# Sequence changes in a minibinder against a DUF302 domain-containing protein

The starting design was a 94-residue minibinder, modelled with its second strand lying edge to edge with a strand of its target, a DUF302 domain-containing protein. All structures and effects described here were computed, not measured.

Target sequence: MRNLLLAAVAATATAVHAADPSPIVTYSKKAKFEDVRDDLRLAIEGKGLVIDYQSYVNRMLERTGRDVGSARKLYVDVQAFVFCSAALSRKTMEADTANAALCPYSIAVYATAAEPDKVHVAYRRPWRPDGSGASKAALKEVEALLDRIAREAIGLRK

Starting binder sequence: SEIEEDQEEVLEEMEEVVEENPDWELTLLEEEYEDGEEEAEETADENLDARVDYDIDDDGDMYLVTAYNDDEFYAFLFDEDGNAKVYRASRKGR

Predicted structure:
Amino acid sequence: MRNLLLAAVAATATAVHAADPSPIVTYSKKAKFEDVRDDLRLAIEGKGLVIDYQSYVNRMLERTGRDVGSARKLYVDVQAFVFCSAALSRKTMEADTANAALCPYSIAVYATAAEPDKVHVAYRRPWRPDGSGASKAALKEVEALLDRIAREAIGLRK
Amino acid sequence: SEIEEDQEEVLEEMEEVVEENPDWELTLLEEEYEDGEEEAEETADENLDARVDYDIDDDGDMYLVTAYNDDEFYAFLFDEDGNAKVYRASRKGR
Repeated sequence: MRNLLLAAVAATATAVHAADPSPIVTYSKKAKFEDVRDDLRLAIEGKGLVIDYQSYVNRMLERTGRDVGSARKLYVDVQAFVFCSAALSRKTMEADTANAALCPYSIAVYATAAEPDKVHVAYRRPWRPDGSGASKAALKEVEALLDRIAREAIGLRK
Repeated sequence: SEIEEDQEEVLEEMEEVVEENPDWELTLLEEEYEDGEEEAEETADENLDARVDYDIDDDGDMYLVTAYNDDEFYAFLFDEDGNAKVYRASRKGR
């Protein structure tokens, strides 16, 4: 389950930390992909947010991997919802215009071929190692929004 | 159980990291941390610019949380009461 984690830690622990990778937060549960995908859409729209784009990432992988044919199947399905919060996006950009690179936001929902009954809801933390206190605070507000959506989509009780 | 198997797999992965990296150590930080969910969230927020994975059971409760970056790896293994056993893998002397 976490063998990729072991390899990543071993590979990176030996040398350099000049720029940590952007962190990802994942919530996972045994469930049907479509149920969690639909709950994610409802969680986003329930906060008054407009989904700008729904990406069918698995369809793109199928088109571009057309063959290596028996090429390793990564996902049963993977989709992503792309959206912004007009107020929060403006707040982050007013604090630091470079924060435009962190917008729009997206949340992915996926099930891997190795674990088809385990559904993941994941987002990239809108985090930077640098920046002013105002920028860090604004980005934390964005992360809090993404996390609330992900928790609702996965059905976290507490 | 499947929950216990998932928890054992993470601990085995952490043990393997330490075995393959002799400058690292695995420490049991806490055998039974009350309010383990809050501590896991605080660890994700305060101590790591990290990847964080939350595994949720059928009742909607956390049963396994991992948080890691290049320098350290935390695992929170929850029991049925919501108490967490907390492990940390990191460089020696850290």

Binder Val52, Tyr54 and Ile56 formed a ladder of backbone hydrogen bonds with target Ile24, Thr26 and Ser28. The binder's first helix, together with its Trp24, Tyr68 and Phe73, cradled the target's largely hydrophobic N-terminal helix. Around the edges, binder Glu2, Glu41 and Asp61 made salt bridges to target Lys30, Arg151 and Arg157, respectively.

Each variant was compared with its parent, the best design up to that point. Mutated positions always belong to the binder.

## 1. Serine in place of Arg51

As a variant of the starting design, the protein with serine in place of Arg51 was a stronger predicted binder. The arginine, on the pairing strand, had rested against target Ile24. Serine kept that contact and added a hydrogen bond to the Ile24 backbone, so a short polar side chain may have helped fasten this end of the strand. Elsewhere, binder Tyr68 gained contact with target Leu4, and binder Arg91 with target Thr12. This variant became the parent.

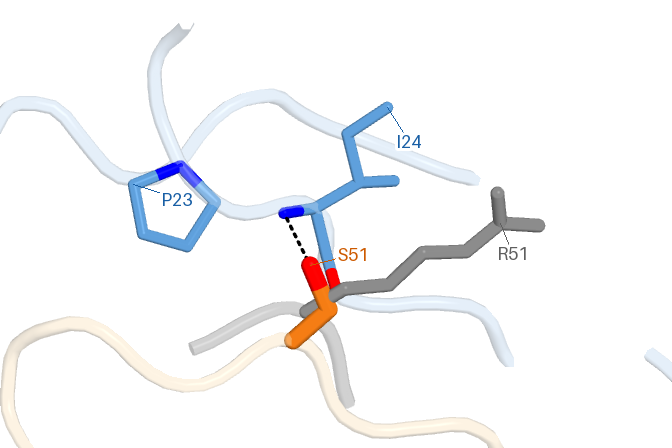
Serine in place of Arg51, with the old side chain gray, the new one orange, and target Pro23 and Ile24 blue. Only one of the repeated predictions is pictured each time, with dashes for its possible hydrogen bonds; the discussion ignores those that don't recur across predictions.

## 2. Lysine in place of Asp58

For the modelled complex, lysine in place of Asp58 was a strongly affinity-reducing change. The aspartate lay in the loop after the pairing strand and only grazed target Lys30, yet the variant could not be placed reliably on the target. Losing a negative charge near that lysine may have mattered, although so slight a contact hardly explains so large a loss. Asp58 was retained.

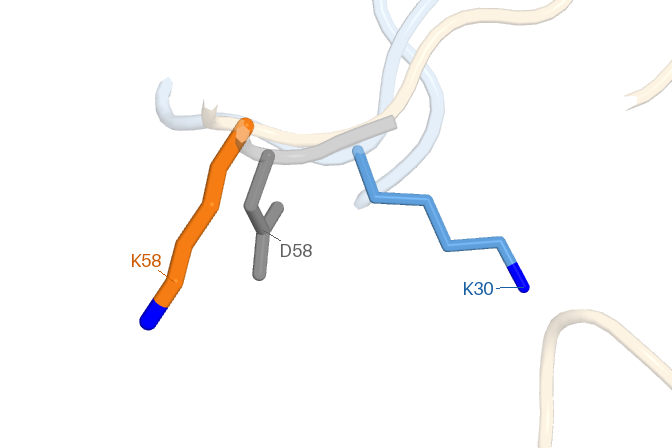
Lysine in place of Asp58, shown with target Lys30.

## 3. Tryptophan in place of Ile56

Tryptophan in place of Ile56 amounted to a major downgrade in predicted binding. The isoleucine had paired its backbone with target Ser28 while nestling against that residue and target Ile154. No dependable arrangement of the complex emerged with tryptophan. Its large indole probably did not fit a space suited to a compact, branched side chain, and the mutation was dropped.

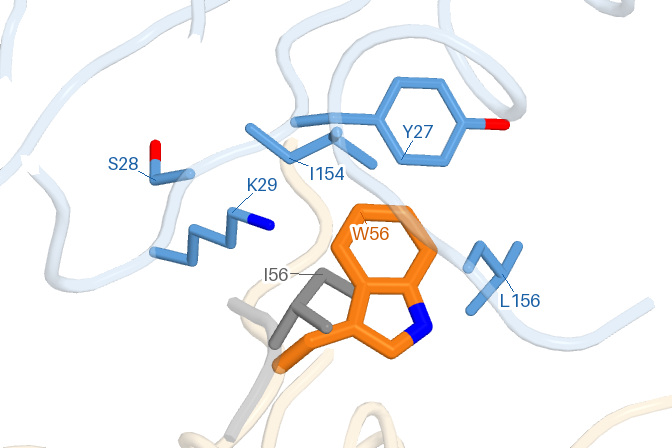
Tryptophan in place of Ile56, overlaid on the parent's pose, with target Tyr27, Ser28, Lys29, Ile154 and Leu156.

## 4. Glutamine in place of Ala44, glutamate in place of Gly60

With glutamine in place of Ala44 and glutamate in place of Gly60, predicted binding weakened sharply. Both original residues had hydrogen-bonded through their backbones, Ala44 in the second helix to target Arg125, and Gly60 in a loop to target Arg157. The variant's position on the target was uncertain. Glycine allows backbone angles that other residues resist, so the loop may have been distorted, but either mutation could have been responsible. Neither was kept.

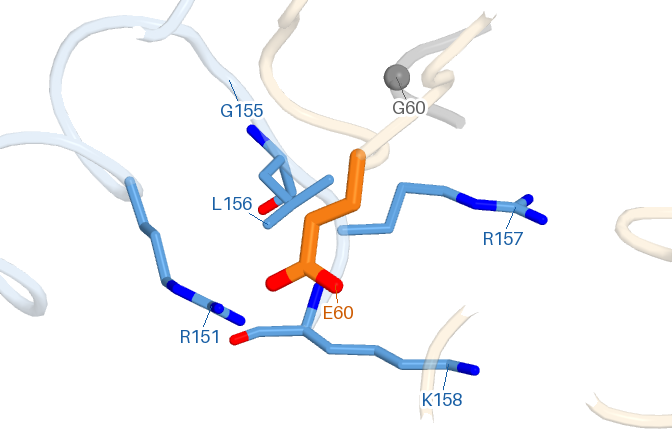
Glutamate in place of Gly60, overlaid on the parent's pose, with target Arg151 and Gly155 through Lys158.

## 5. Methionine in place of Phe73

The prediction classed methionine in place of Phe73 as strongly affinity-reducing. From the fourth strand, the phenylalanine had pressed against Leu5 in the target's N-terminal helix, whereas methionine yielded no trustworthy binding geometry. Hydrophobicity alone was apparently insufficient, and a flexible, unbranched chain may have supported this patch less well. The parent stayed as it was.

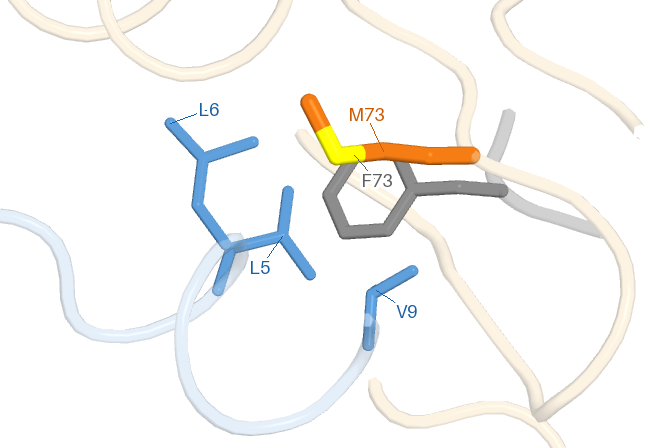
Methionine in place of Phe73, shown with target Leu5, Leu6 and Val9.

## 6. Asparagine in place of Asp53

Given asparagine in place of Asp53, the model expected improved binding. The aspartate, midway along the pairing strand, had hydrogen-bonded to target Thr26, while asparagine only brushed target Thr26 and Leu4. Packing was also lost between binder Ser51 and target Ile24, and between binder Arg91 and target Thr12.

These contacts do not explain the gain. One possibility is that a neutral amide costs less than a carboxylate to withdraw from water at an interface. Asn53 joined Ser51 in the parent.

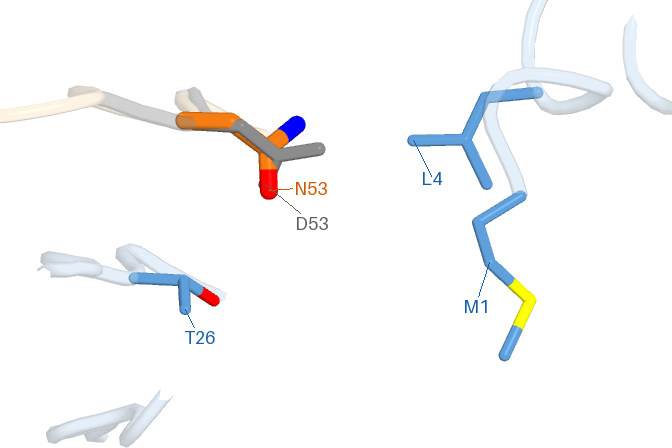
Asparagine in place of Asp53, shown with target Met1, Leu4 and Thr26.

## 7. Leucine in place of Val17, glutamine in place of Tyr54

The variant with leucine in place of Val17 and glutamine in place of Tyr54 was a far weaker predicted binder than its parent. Val17, in the first helix, had met target Leu5, Leu6 and Val9. Tyr54 had lain across target Val25 and Tyr27 while its backbone paired with target Thr26 and Ser28.

The model could not settle on a complex for this variant. Removing the aromatic ring or crowding the helix are both plausible causes, and they could not be separated. Both mutations were discarded.

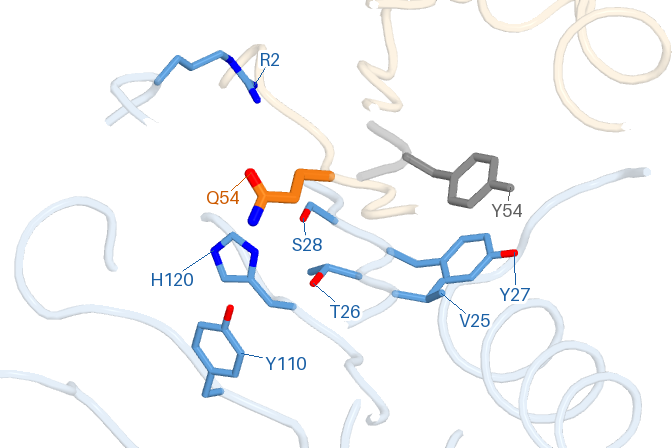
Glutamine in place of Tyr54, overlaid on the parent's pose, with target residues including Val25, Thr26, Tyr27 and Ser28.

## 8. Glutamine in place of Asp58

In the computed complex, glutamine in place of Asp58 was a severely affinity-reducing change. The aspartate's only contact had again been a marginal one with target Lys30, and again its replacement left the binding mode unresolved. Because glutamine is neutral, repulsion from an added positive charge cannot account for both results. The aspartate may have supplied longer-range attraction or shaped its own loop, and it stayed in the parent.

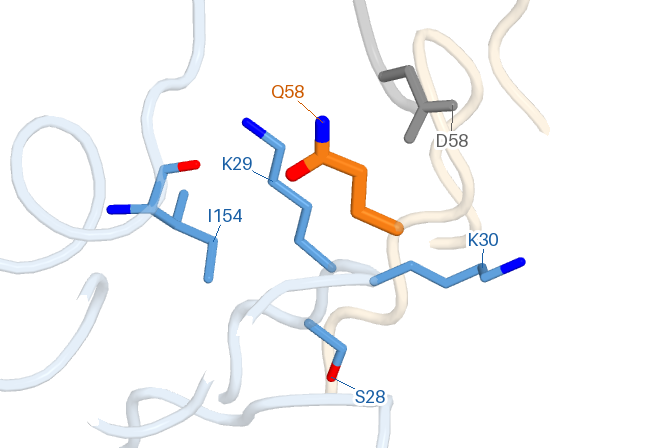
Glutamine in place of Asp58, overlaid on the parent's pose, with target Ser28, Lys29, Lys30 and Ile154.

## 9. Phenylalanine in place of Tyr68

Phenylalanine in place of Tyr68 could be thought of as a neutral mutation for predicted binding. On the third strand, the tyrosine had leaned on target Leu4, and phenylalanine met target Ala8 instead, a helical turn further along. The ring still found a nonpolar partner, which suggests that the hydroxyl contributed little. Tyr68 was retained.

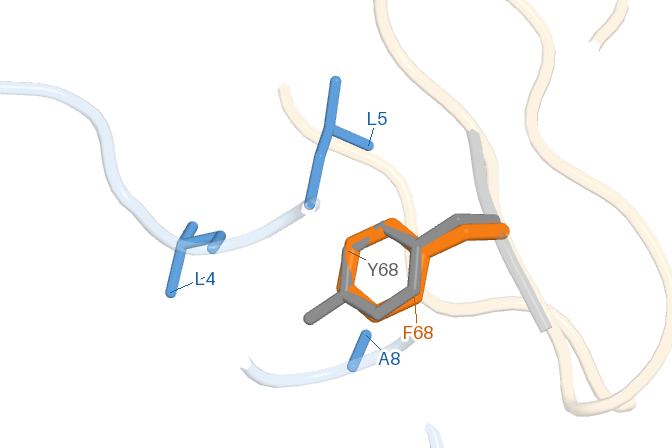
Phenylalanine in place of Tyr68, shown with target Leu4, Leu5 and Ala8.

## 10. Proline in place of Leu48, isoleucine in place of Phe73

With proline in place of Leu48 and isoleucine in place of Phe73, predicted binding improved. Leu48, in the loop leading into the pairing strand, had touched target Trp127 and Lys140, and proline kept only the tryptophan contact. Isoleucine preserved the packing against target Leu5.

Proline may have stiffened the loop, and its ring often sits well against aromatic side chains. Isoleucine is β-branched and favors strands, which might explain why it was accommodated where methionine, in an earlier parent, was not. Neither mutation was tested alone, so the gain belongs to the pair. Both were carried forward.

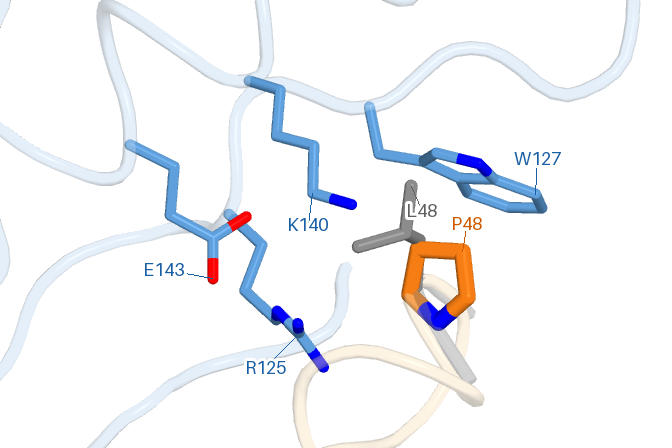
Proline in place of Leu48, shown with target Arg125, Trp127, Lys140 and Glu143.

## 11. Asparagine in place of Asp59

The model classed asparagine in place of Asp59 as affinity-neutral. Both residues made only glancing contact with target Arg157. The charge at this loop position appeared dispensable, in contrast to the sensitivity of neighboring binder Asp58. The mutation was not adopted.

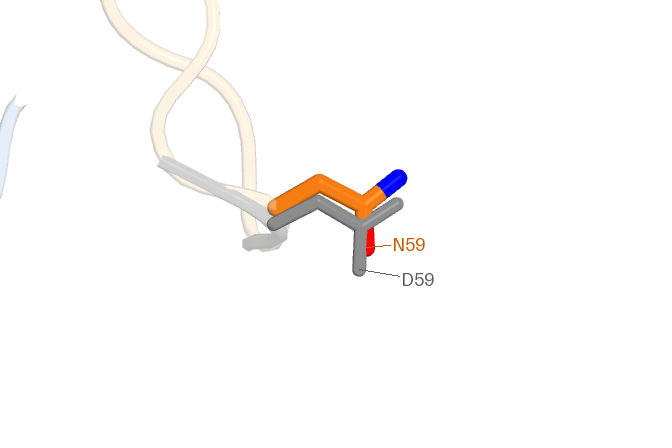
Asparagine in place of Asp59, with no target residue near enough to be drawn.

## 12. Glutamine in place of Asp45

Given glutamine in place of Asp45, expected binding was essentially unaltered. The aspartate, in the second helix, had just reached target Arg125 and Lys140, and glutamine skimmed Arg125 alone. Binder Glu9 gained packing against target Arg2, with no evident benefit. Position 45 seemed to offer little to lose, and the parent was unchanged.

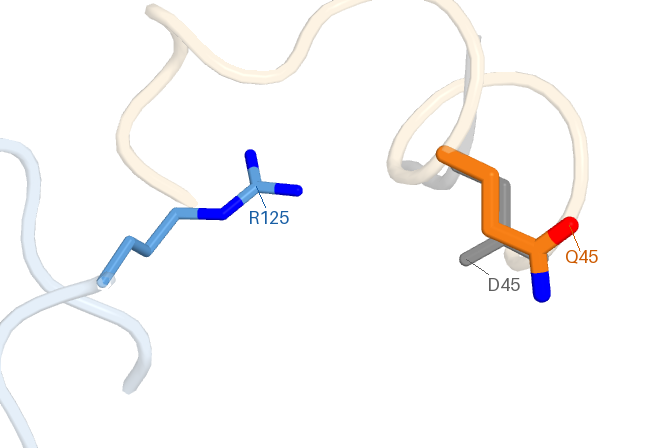
Glutamine in place of Asp45, shown with target Arg125.

## 13. Leucine in place of Ala50

The variant with leucine in place of Ala50 was predicted to bind about as well as its parent. This loop residue hydrogen-bonded to target Arg125 through its backbone both before and after, which probably explains its tolerance of a larger side chain. A salt bridge appeared between binder Asp45 and target Lys140, and binder Ile56 reached target Lys29, without a net gain. Ala50 stayed.

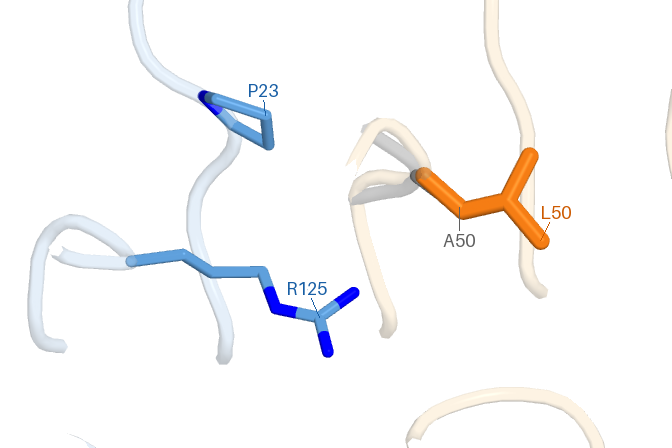
Leucine in place of Ala50, shown with target Pro23 and Arg125.

## 14. Glutamine in place of Glu13

For the modelled complex, glutamine in place of Glu13 was an affinity-neutral change. The glutamate, in the first helix, had lain against target Arg2 and Leu5 and hydrogen-bonded to the Leu5 backbone. Glutamine instead bonded to the backbone of target Asn3 and rested on target Leu6. Binder Val17, Tyr68 and Ile73 picked up target Ala10, Val9 and Leu6, respectively. The target helix seemed able to sit in more than one comparable way. Glu13 was kept.

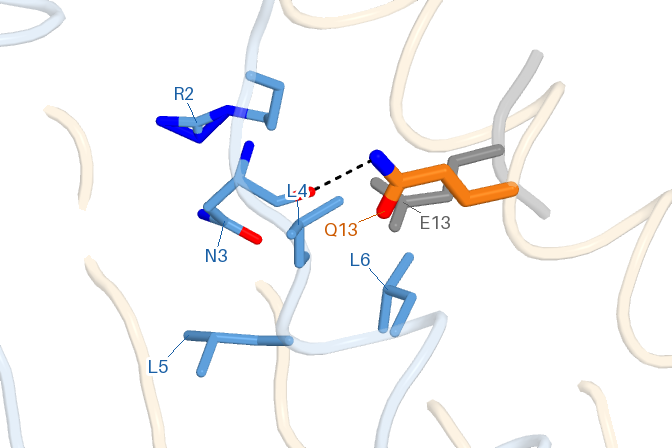
Glutamine in place of Glu13, shown with target Arg2 through Leu6.

## 15. Leucine in place of Asp45

Leucine in place of Asp45 amounted to a neutral mutation for computed binding. Of the aspartate's faint contacts with target Arg125 and Lys140, only the former remained. Acidic, amide and hydrophobic side chains thus behaved alike, as one would expect at the fringe of an interface. The mutation was not carried forward.

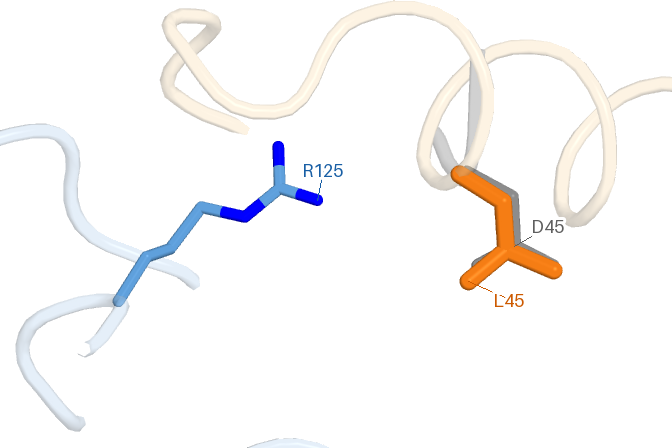
Leucine in place of Asp45, shown with target Arg125.

## 16. Glutamine in place of Ser51, serine in place of Val52

With glutamine in place of Ser51 and serine in place of Val52, predicted binding weakened. Gln51 lay against target Pro23 and lacked the serine's hydrogen bond to the target Ile24 backbone, while Ser52 maintained the backbone pairing with target Ile24 and Thr26. Binder Asp6 lost its salt bridge to target Lys118. New packing of binder Ile56, Tyr68 and Ile73 against target Ser28, Val9 and Leu6, respectively, did not compensate.

The missing polar contacts could have contributed, as could serine's lower strand preference relative to valine, but the mutations were not separated. Neither was kept.

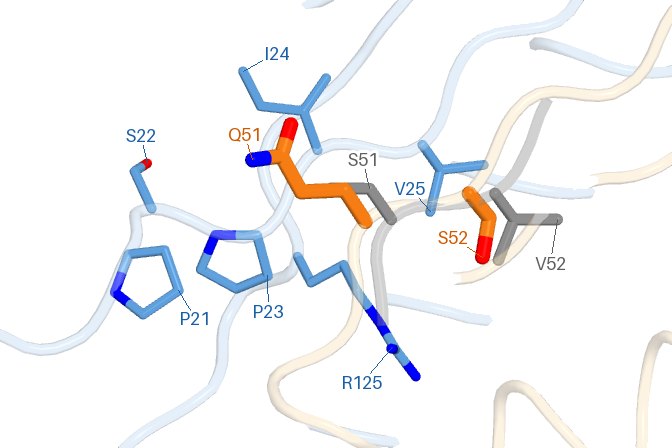
Glutamine in place of Ser51 and serine in place of Val52, shown with target Pro21 through Val25 and Arg125.

## The best design and what the target favors

The best design was variant 10, which carried Pro48, Ser51, Asn53 and Ile73. Its predicted binding was far better than that of the starting design, and its interface was modelled with confidence.

Final binder sequence: SEIEEDQEEVLEEMEEVVEENPDWELTLLEEEYEDGEEEAEETADENPDASVNYDIDDDGDMYLVTAYNDDEIYAFLFDEDGNAKVYRASRKGR

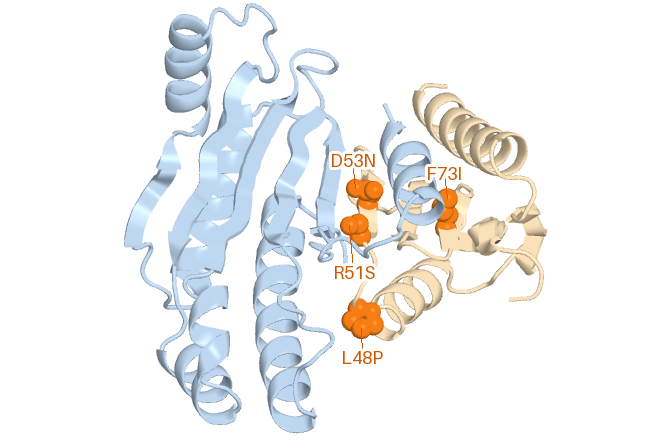
The whole final complex, with the target pale blue, the binder pale orange, and side chains that differ from the start as orange spheres.

The predictions favor a binder that extends the target's sheet, with Val52, Tyr54 and Ile56 pairing along target Ile24 to Ser28. On that binder strand, they favor a small hydrogen-bonding residue at 51, a neutral amide at 53 and a compact hydrophobe at 56, with the aromatic ring at 54 best left in place.

Against the target's N-terminal helix, they favor a nonpolar binder surface made of Val17, Trp24, either tyrosine or phenylalanine at 68, and a branched or aromatic residue at 73. Isoleucine there did best in combination with Pro48, which met target Trp127. Acidic binder residues at 2, 6, 41, 55 and 61 complemented the target's lysines and arginines, although none was varied. Binder positions 13, 45, 50 and 59 tolerated the replacements tried.

The predictions argue against replacing binder Asp58, however peripheral it looks, and against tryptophan at 56 or methionine at 73. They also disfavor the paired mutations tried at 44 and 60, at 17 and 54, and at 51 and 52, each of which altered a residue that hydrogen-bonded to the target's backbone.